Engineer: How does a minibinder cover an exposed sheet rich in phenylalanines while satisfying the polar groups around it? That is the problem on the YopX family protein from Anaerostipes hadrus.

The target sequence is: MEINNRFLFKAKRIDNGEWVQGSYFVFMGKHYIFEHPFESDNLTHQIDESTICQCTGLRDKNGRPIFENDIIKSYYIYTIVHWNKKYASWALERKGWVYDHFFGEAEDPEDCIVVGNIFDNPQLKKKYGKDWEEEHK

The starting binder is: QVVIQPTVTKPLDSPEAYDELARRVVREEAGAPPDAEVRILSRSNIKDEDGNVIAVVIMAQLGDRQFLVVIQILN

Predicted complex (target, then binder):
């Protein structure tokens, strides 16, 4: 049914603000997702490039794909999924943490639940994210 | 997944002509024989503000590999 989730993206459509998942491409300077699965009459959607999120290839406790910038919960701890450039790996960050936690090391995806994302849940981003620290360095 | 962006200098005569162009460029990209079976899974269009089709977007499959073919219409 789905191809390799590492090539799956999501982003918000510019025409209605709704999330769409699929194959990302650029055409004439505009950003699009060709929707998966191939079940709708209109599969090509222009998207807001600032919202594009890559799938990690991992699934949470409920089988939901985990994307970049998702907010996940494990027990009582909320974290944000991001790409760690130093280790070339998907990682979990949180305000107050000196070091990222990594899937398969400190965190098991099967113990995590996707509860939102930084675009739909700005108050959770503000509470748990590291944005002010990186912007004020 | 592979994205291929060929161009045509005018609209093609039929939807089937776009399908055959997509098949040809997929075979070329994959290094496949000219008669390799390429299935057309879906089609979509990109239109300009006036409603003119400026690209035909085709999802195609060769074996277990999928290719997104974005055919630009230059006019």
């Amino acid at each position: 049914m789905e191809i390799n989730n590492r090539f799956l993206f999501k982003a918000k459509r510019i025409d209605n603000g709704e999330w769409v998942q699929g194959s990302y491409f650029v055409f004439m300077g505009k950003h699009y997702i060709f929707e998966h699965p191939f079940e709708s009459d209109n599969l090509t959607h222009q998207i807001d490039e600032s919202t594009i999120c890559q799938c990690t290839g991992l699934r949470d406790k409920n089988g939901r794909p985990i994307f970049e910038n998702d907010i996940i919960k494990s027990y009582y701890i909320y974290t944000i999924v991001h790409w760690n450039k130093k280790y070339a790996s998907w990682a979990l960050e949180r305000k107050g943490w000196v070091y990222d936690h990594f899937f398969g090391e400190a965190e098991d995806p099967e113990d995590c639940i996707v509860v939102g994302n930084i675009f739909d849940n700005p108050q959770l981003k503000k509470k748990y994210g590291k944005d002010w620290e990186e912007e004020h360095k | 997944q592979v994205v291929i962006q060929p161009t045509v200098t005018k609209p093609l005569d039929s939807p089937e002509a776009y399908d055959e162009l997509a098949r040809r460029v997929v075979r070329e990209e994959a290094g496949a024989p000219p008669d390799a079976e390429v299935r057309i899974l879906s089609r979509s269009n990109i239109k300009d503000e006036d409603g003119n089709v400026i690209a035909v977007v085709i999802m195609a499959q060769l074996g277990d590999r999928q290719f997104l073919v974005v055919i630009q219409i230059l006019n």

Analyst: The binder lays its own sheet across those rings. Every structure and outcome here is computed, so each is a plausible estimate rather than a measurement.

Engineer: The starting design is our current lead. Its Asn45 only grazes target Thr44. How does changing asparagine 45 to threonine alter the interaction?

Analyst: The predicted interaction is essentially unaltered, so the lead stays. Thr45 is just as peripheral, which probably explains it, though binder Ser42 adds contact with target Phe34.

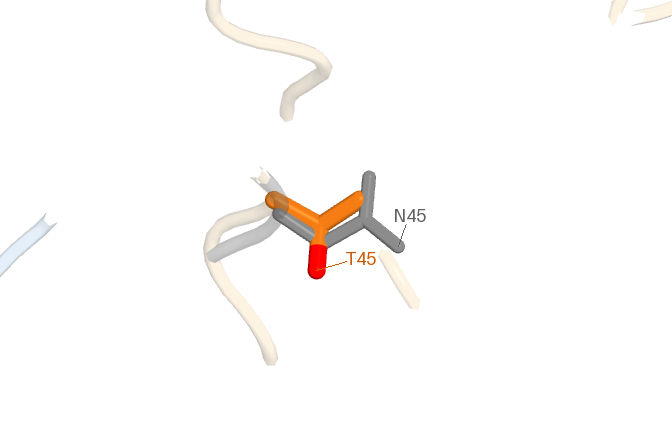
Asparagine 45 to threonine, with the old side chain gray and the new one orange; target residues, otherwise blue, are too distant to appear. These views use one predicted model apiece and draw its polar contacts as dashes; the text follows the consensus of the predictions, so the two can differ.

Engineer: Binder Ile46 rests against target Phe25, Phe27, Tyr32 and Thr44. Does isoleucine 46 to tyrosine give a stronger binder?

Analyst: No, it is predicted to be weaker. Tyrosine hydrogen-bonds to target Tyr32 but leaves both phenylalanines, and binder Ser44 loses its hydrogen bonds to target Thr44. The ring may be too bulky to sit as isoleucine does.

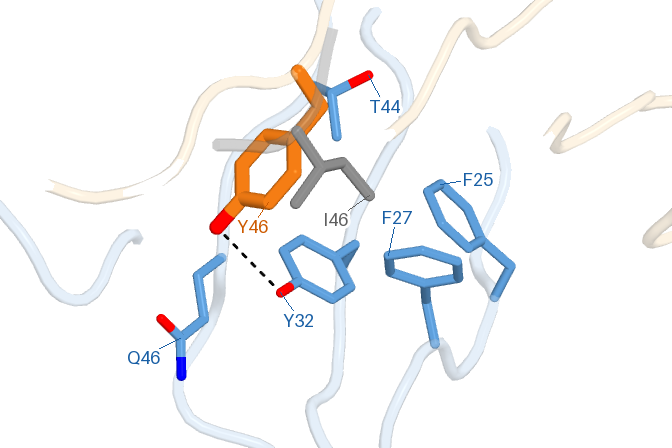
Isoleucine 46 to tyrosine, with target Phe25, Phe27, Tyr32 and Thr44.

Engineer: Binder Gln72 lies on target Phe27. Would glutamine 72 to glutamate, together with asparagine 45 to threonine, improve on the current lead?

Analyst: No, the prediction is a lateral change. Glu72 keeps the contact, presumably because it shares glutamine's hydrocarbon stem, and Thr45 stays marginal.

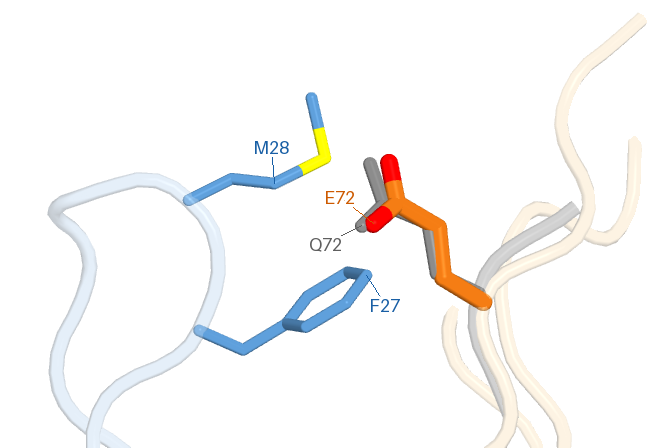
Glutamine 72 to glutamate, with target Phe27 and Met28.

Engineer: Binder Gln66 touches target Phe38. Would glutamine 66 to leucine, plus glutamine 72 to glutamate, make binding worse or better?

Analyst: Neither, as modelled. Leu66 trades target Phe38 for Met1 and Ile3, and binder Arg43 gains a backbone hydrogen bond with target Asn42. The gains and the loss may offset each other.

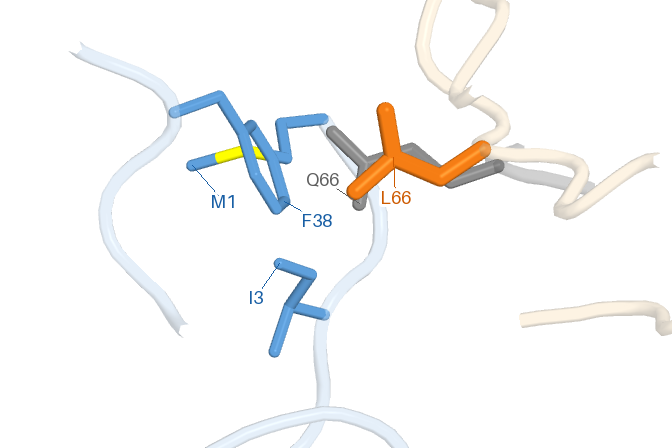
Glutamine 66 to leucine, with target Met1, Ile3 and Phe38.

Engineer: Ser42, on the binder's second strand, also meets target Phe38. What does serine 42 to alanine do to the interaction?

Analyst: The predicted interaction is greatly enhanced, and this variant becomes the current lead. Ala42 touches both target Phe34 and Phe38, while target Thr44 gains a hydrogen bond with the binder's Asn45 backbone and contact with its Val57. Burying a hydroxyl without a partner is costly, so a plain methyl probably suits these rings better.

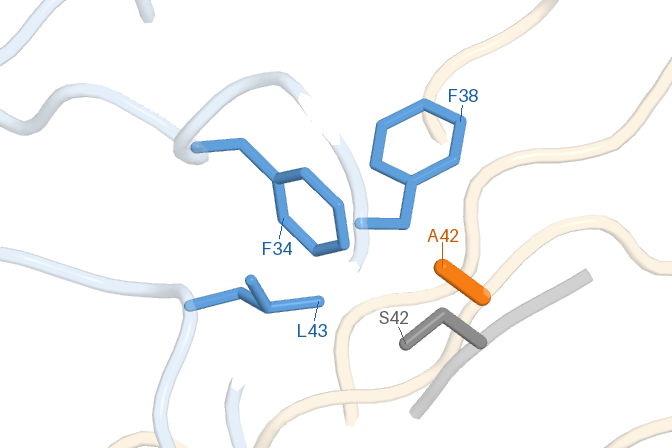
Serine 42 to alanine, with target Phe34, Phe38 and Leu43.

Engineer: Binder Leu41 now touches target Met1 and Phe38, and binder Leu68 covers target Phe25 and Phe34. Is a variant with leucine 41 to alanine and leucine 68 to lysine stronger?

Analyst: No, it is expected to bind far more weakly. Ala41 loses target Met1, and Lys68 gives up target Phe34 while hydrogen-bonding to target Ser23. Binder Val3 also leaves target Phe25. Reduced nonpolar cover and a charge among the rings are both plausible causes, which this pair cannot separate.

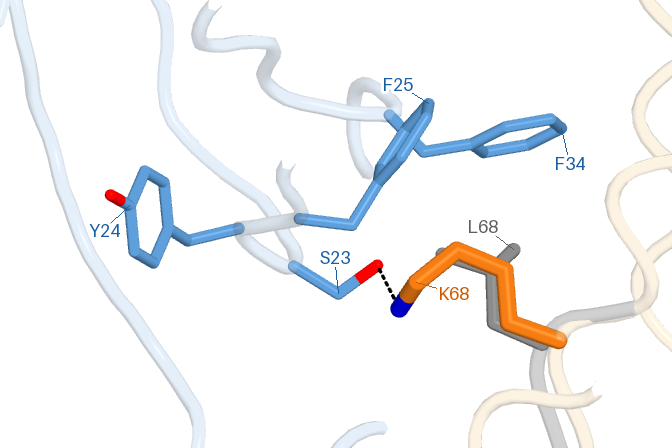
Leucine 68 to lysine, with target Ser23, Tyr24, Phe25 and Phe34.

Engineer: Binder Gln1 touches target Phe7 and hydrogen-bonds to target Ser23. Would glutamine 1 to phenylalanine, with alanine 42 to valine beside target Phe34 and Phe38, improve our lead?

Analyst: No, a large setback is predicted. Phe1 keeps both neighbours but loses the hydrogen bond. Val42 reaches target Leu43, and the contacts with target Thr44 that came with alanine disappear. Either the missing bond or crowding could be responsible.

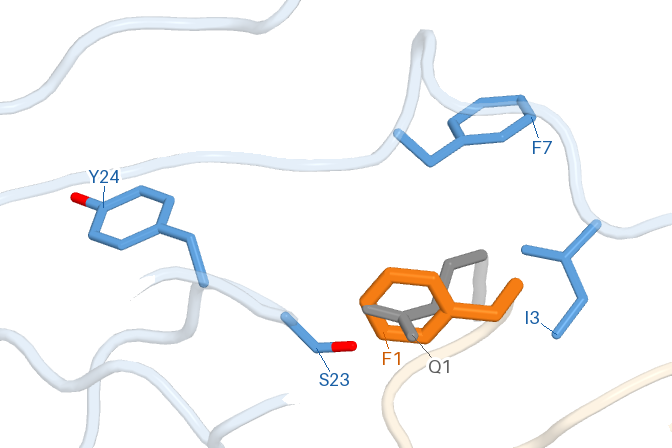
Glutamine 1 to phenylalanine, with target Ile3, Phe7, Ser23 and Tyr24.

Engineer: Binder Ser44 sits against target Phe34 and hydrogen-bonds to the target's backbone at Leu43 and Thr44, and to that threonine's side chain. Would serine 44 to glutamine be worse or better?

Analyst: Far worse, by the prediction. Gln44 reaches target Asn42 but keeps only the bond to Leu43. Serine's short hydroxyl seems to fit a close polar network that a longer amide overshoots.

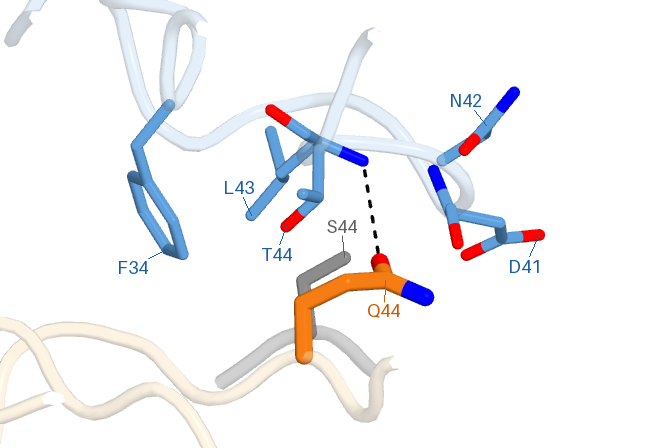
Serine 44 to glutamine, with target Phe34, Asn42, Leu43 and Thr44.

Engineer: Back at binder Ala42, against target Phe34 and Phe38, how does alanine 42 to lysine affect the interaction?

Analyst: The modelled interaction is diminished. Lysine keeps both rings and adds target Leu43, but binder Ser44 loses its packing there, and binder Asn45 and Val57 lose their links to target Thr44. A long, charged side chain probably disturbs the close fit.

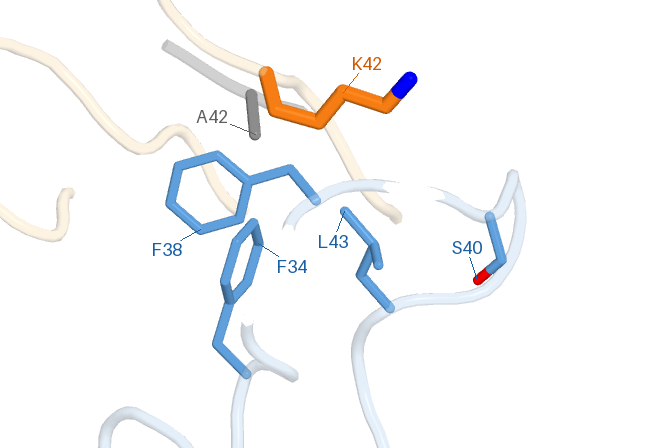
Alanine 42 to lysine, with target Phe34, Phe38, Ser40 and Leu43.

Engineer: Binder Val3, on the first strand, touches target Phe25, and the binder's Asn45 backbone bonds to target Thr44. Do valine 3 to isoleucine and asparagine 45 to threonine make a stronger binder?

Analyst: Yes, it is predicted to be stronger, and both edits join Ala42 in the current lead. Ile3 stays on Phe25, perhaps covering it more fully with its extra carbon. It is the likelier contributor, since the threonine edit alone is neutral in the starting design. The backbone bond and binder Val57's contact with target Thr44 both vanish, so neither appears essential.

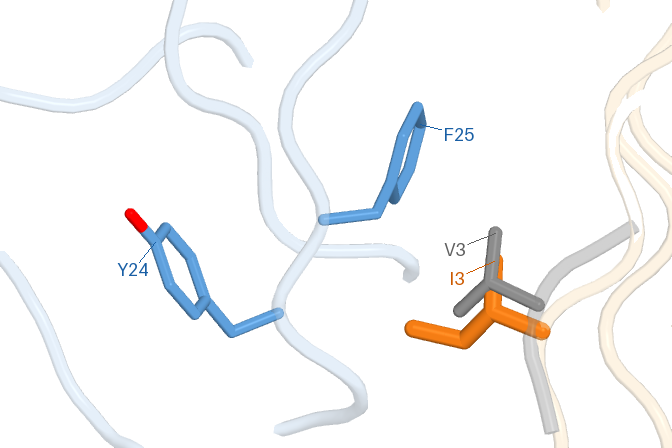
Valine 3 to isoleucine, with target Tyr24 and Phe25.

Engineer: Binder Ser44 still bonds to target Leu43 and Thr44, and binder Gln72 lies on target Phe27. Would swapping the lead for a variant with serine 44 to leucine and glutamine 72 to leucine help?

Analyst: No, it is a large predicted setback. This binder cannot be placed reliably on the target, so its contacts are unknown. Leucine cannot replace serine's side-chain hydrogen bonds, which makes position 44 the suspect, though the other edit may contribute.

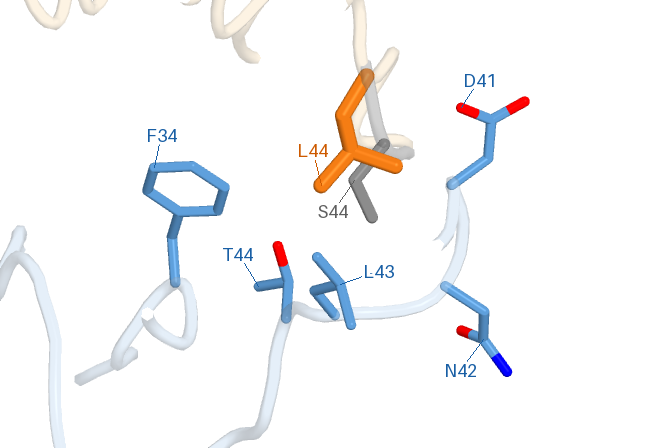
Serine 44 to leucine, with target Phe34, Asn42, Leu43 and Thr44.

Engineer: On the binder's third strand, Ile54 meets target Phe27, and Met59 spans target Phe34 and Phe38. Would isoleucine 54 to threonine with methionine 59 to glutamine bind worse or better?

Analyst: Worse, as computed. Thr54 only brushes Phe27, while Gln59 keeps both rings and binder Gln66 gains a hydrogen bond to the backbone of target Glu2. Both edits bring polar groups to an aromatic surface, and either could carry the cost.

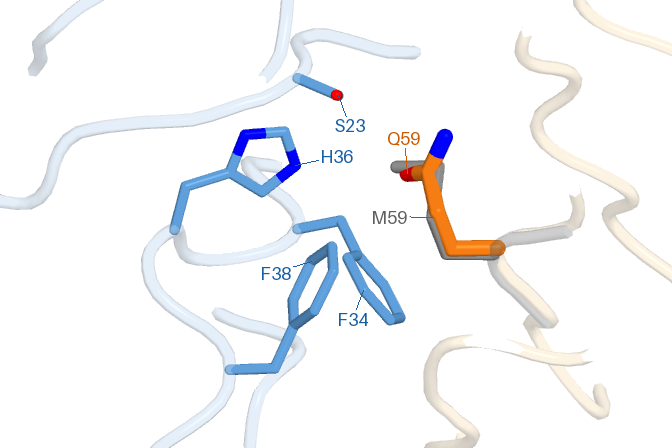
Methionine 59 to glutamine, with target Ser23, Phe34, His36 and Phe38.

Engineer: With binder Gln1 bonded to target Ser23 and binder Met59 on those same rings, how do glutamine 1 to methionine and methionine 59 to histidine alter the interaction?

Analyst: It is predicted to diminish. Binder Met1 touches target Phe7 and Ser23 without the hydrogen bond, and His59 still meets both rings. The lost bond or histidine's more polar, rigid side chain might explain it.

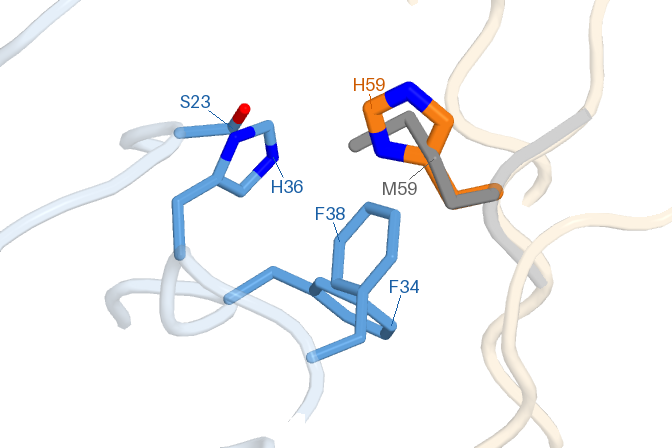
Methionine 59 to histidine, with target Ser23, Phe34, His36 and Phe38.

Engineer: Binder Leu41 leans on target Phe38. Is the leucine 41 to isoleucine variant a stronger binder?

Analyst: No, its expected binding is weaker. Ile41 touches the same ring, so the contacts do not explain the drop.

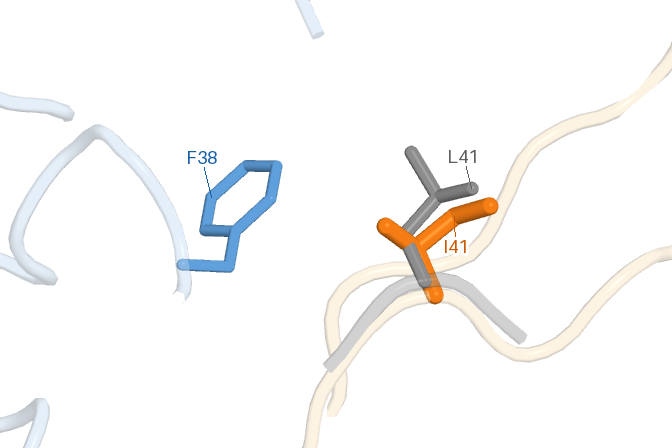
Leucine 41 to isoleucine, with target Phe38.

Engineer: Binder Val2 has no lasting contact with the target. Would valine 2 to threonine improve the current lead?

Analyst: No, it is a sideways move in the prediction, and the lead keeps valine. Thr2 finds no steady partner either, so its added polarity probably matters little.

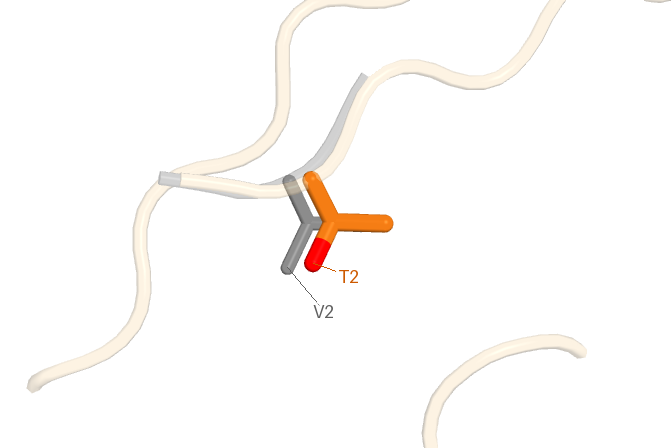
Valine 2 to threonine, with no target residue near enough to show.

Engineer: Binder Met59 bridges target Phe34 and Phe38. Would methionine 59 to leucine, on its own, make binding worse or better?

Analyst: Worse, as modelled. Leu59 keeps both rings, but binder Leu41 loses target Phe38, while binder Gln61 picks up target Met1. Being nonpolar is apparently not enough here; methionine's flexible, unbranched chain may fit without displacing its neighbours.

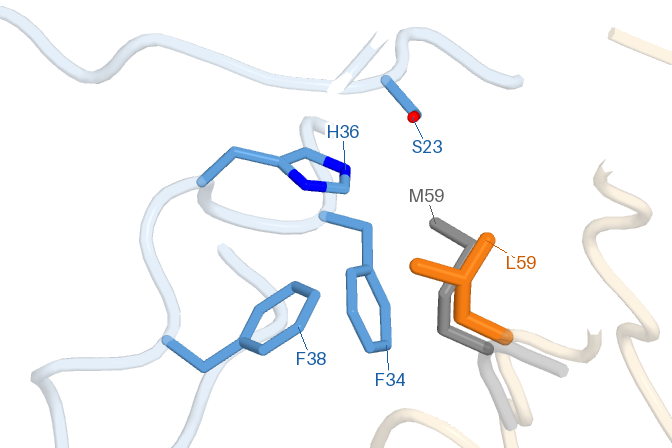
Methionine 59 to leucine, with target Ser23, Phe34, His36 and Phe38.

Engineer: Binder Ile46 still sits among target Phe25, Phe27, Tyr32 and Thr44. How does isoleucine 46 to phenylalanine change the interaction?

Analyst: The predicted interaction is sharply diminished. Phe46 keeps those partners, but binder Ser44 loses its packing against target Phe34 and Leu43 and its bond to the latter's backbone. As with tyrosine, a ring here seems to unseat the nearby serine.

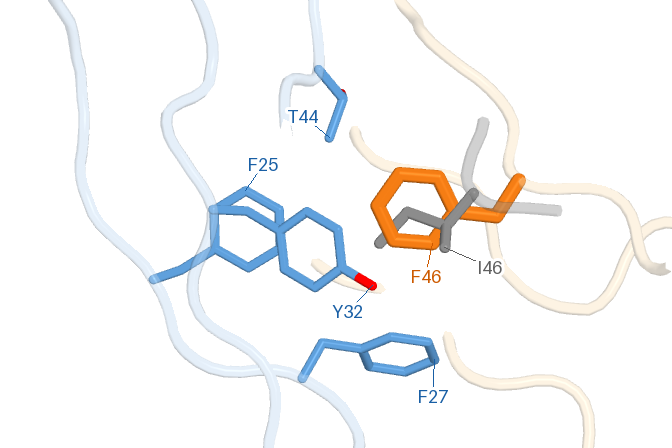
Isoleucine 46 to phenylalanine, with target Phe25, Phe27, Tyr32 and Thr44.

Engineer: Binder Ile3 touches target Phe25, and binder Gln72 touches target Phe27. Do isoleucine 3 to methionine and glutamine 72 to tyrosine give a stronger binder?

Analyst: No, a weaker one is predicted. Both contacts persist and Tyr72 adds target Met28, so the contacts offer no explanation, and neither edit can be singled out.

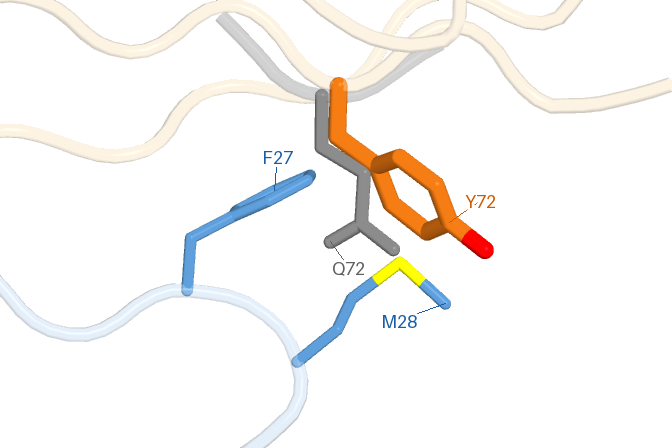
Glutamine 72 to tyrosine, with target Phe27 and Met28.

Engineer: Which design comes out best overall?

Analyst: The one carrying serine 42 to alanine, valine 3 to isoleucine and asparagine 45 to threonine. It is predicted to bind far better than the start, with a confidently modelled interface.

Its sequence is: QVIIQPTVTKPLDSPEAYDELARRVVREEAGAPPDAEVRILARSTIKDEDGNVIAVVIMAQLGDRQFLVVIQILN

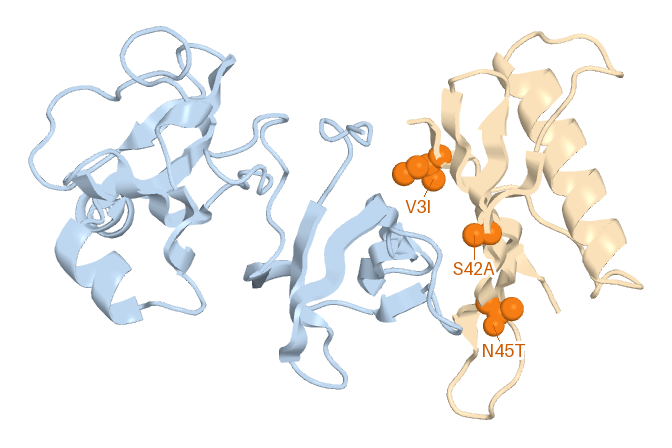
The whole final complex, with the target pale blue, the binder pale orange and the side chains that differ from the start as orange spheres.

Engineer: So what does this target want from a binder?

Analyst: The predictions favor a closely fitted, mostly aliphatic face over its aromatic rings. At target Phe34 and Phe38, that means a small nonpolar Ala42 and a flexible Met59 on the binder, with Leu41 alongside. Target Phe25 and Phe27 are covered between them by binder Ile3, Ile46, Ile54, Ala55, Val57, Leu68 and Val70, though of these only Ile46 is edited alone.

Around that face, they favor well-placed hydrogen bonds, above all from the short binder Ser44 to target Leu43 and Thr44. Binder Gln1 bonds to target Ser23 and binder Gln5 to the backbone of target Val26, although their separate worth is unknown. Binder positions 2, 45 and 66 tolerate the edits tried, and position 72 accepts glutamate.

On the binder, the predictions argue against larger residues at 42 and 44, aromatic rings at 46, isoleucine at 41 and leucine at 59. Less certainly, since those edits come in pairs, they disfavor polar or charged residues at 54, 59 and 68. They favor side chains that fit the target's rings while leaving the hydrogen bonds of binder Ser44 intact.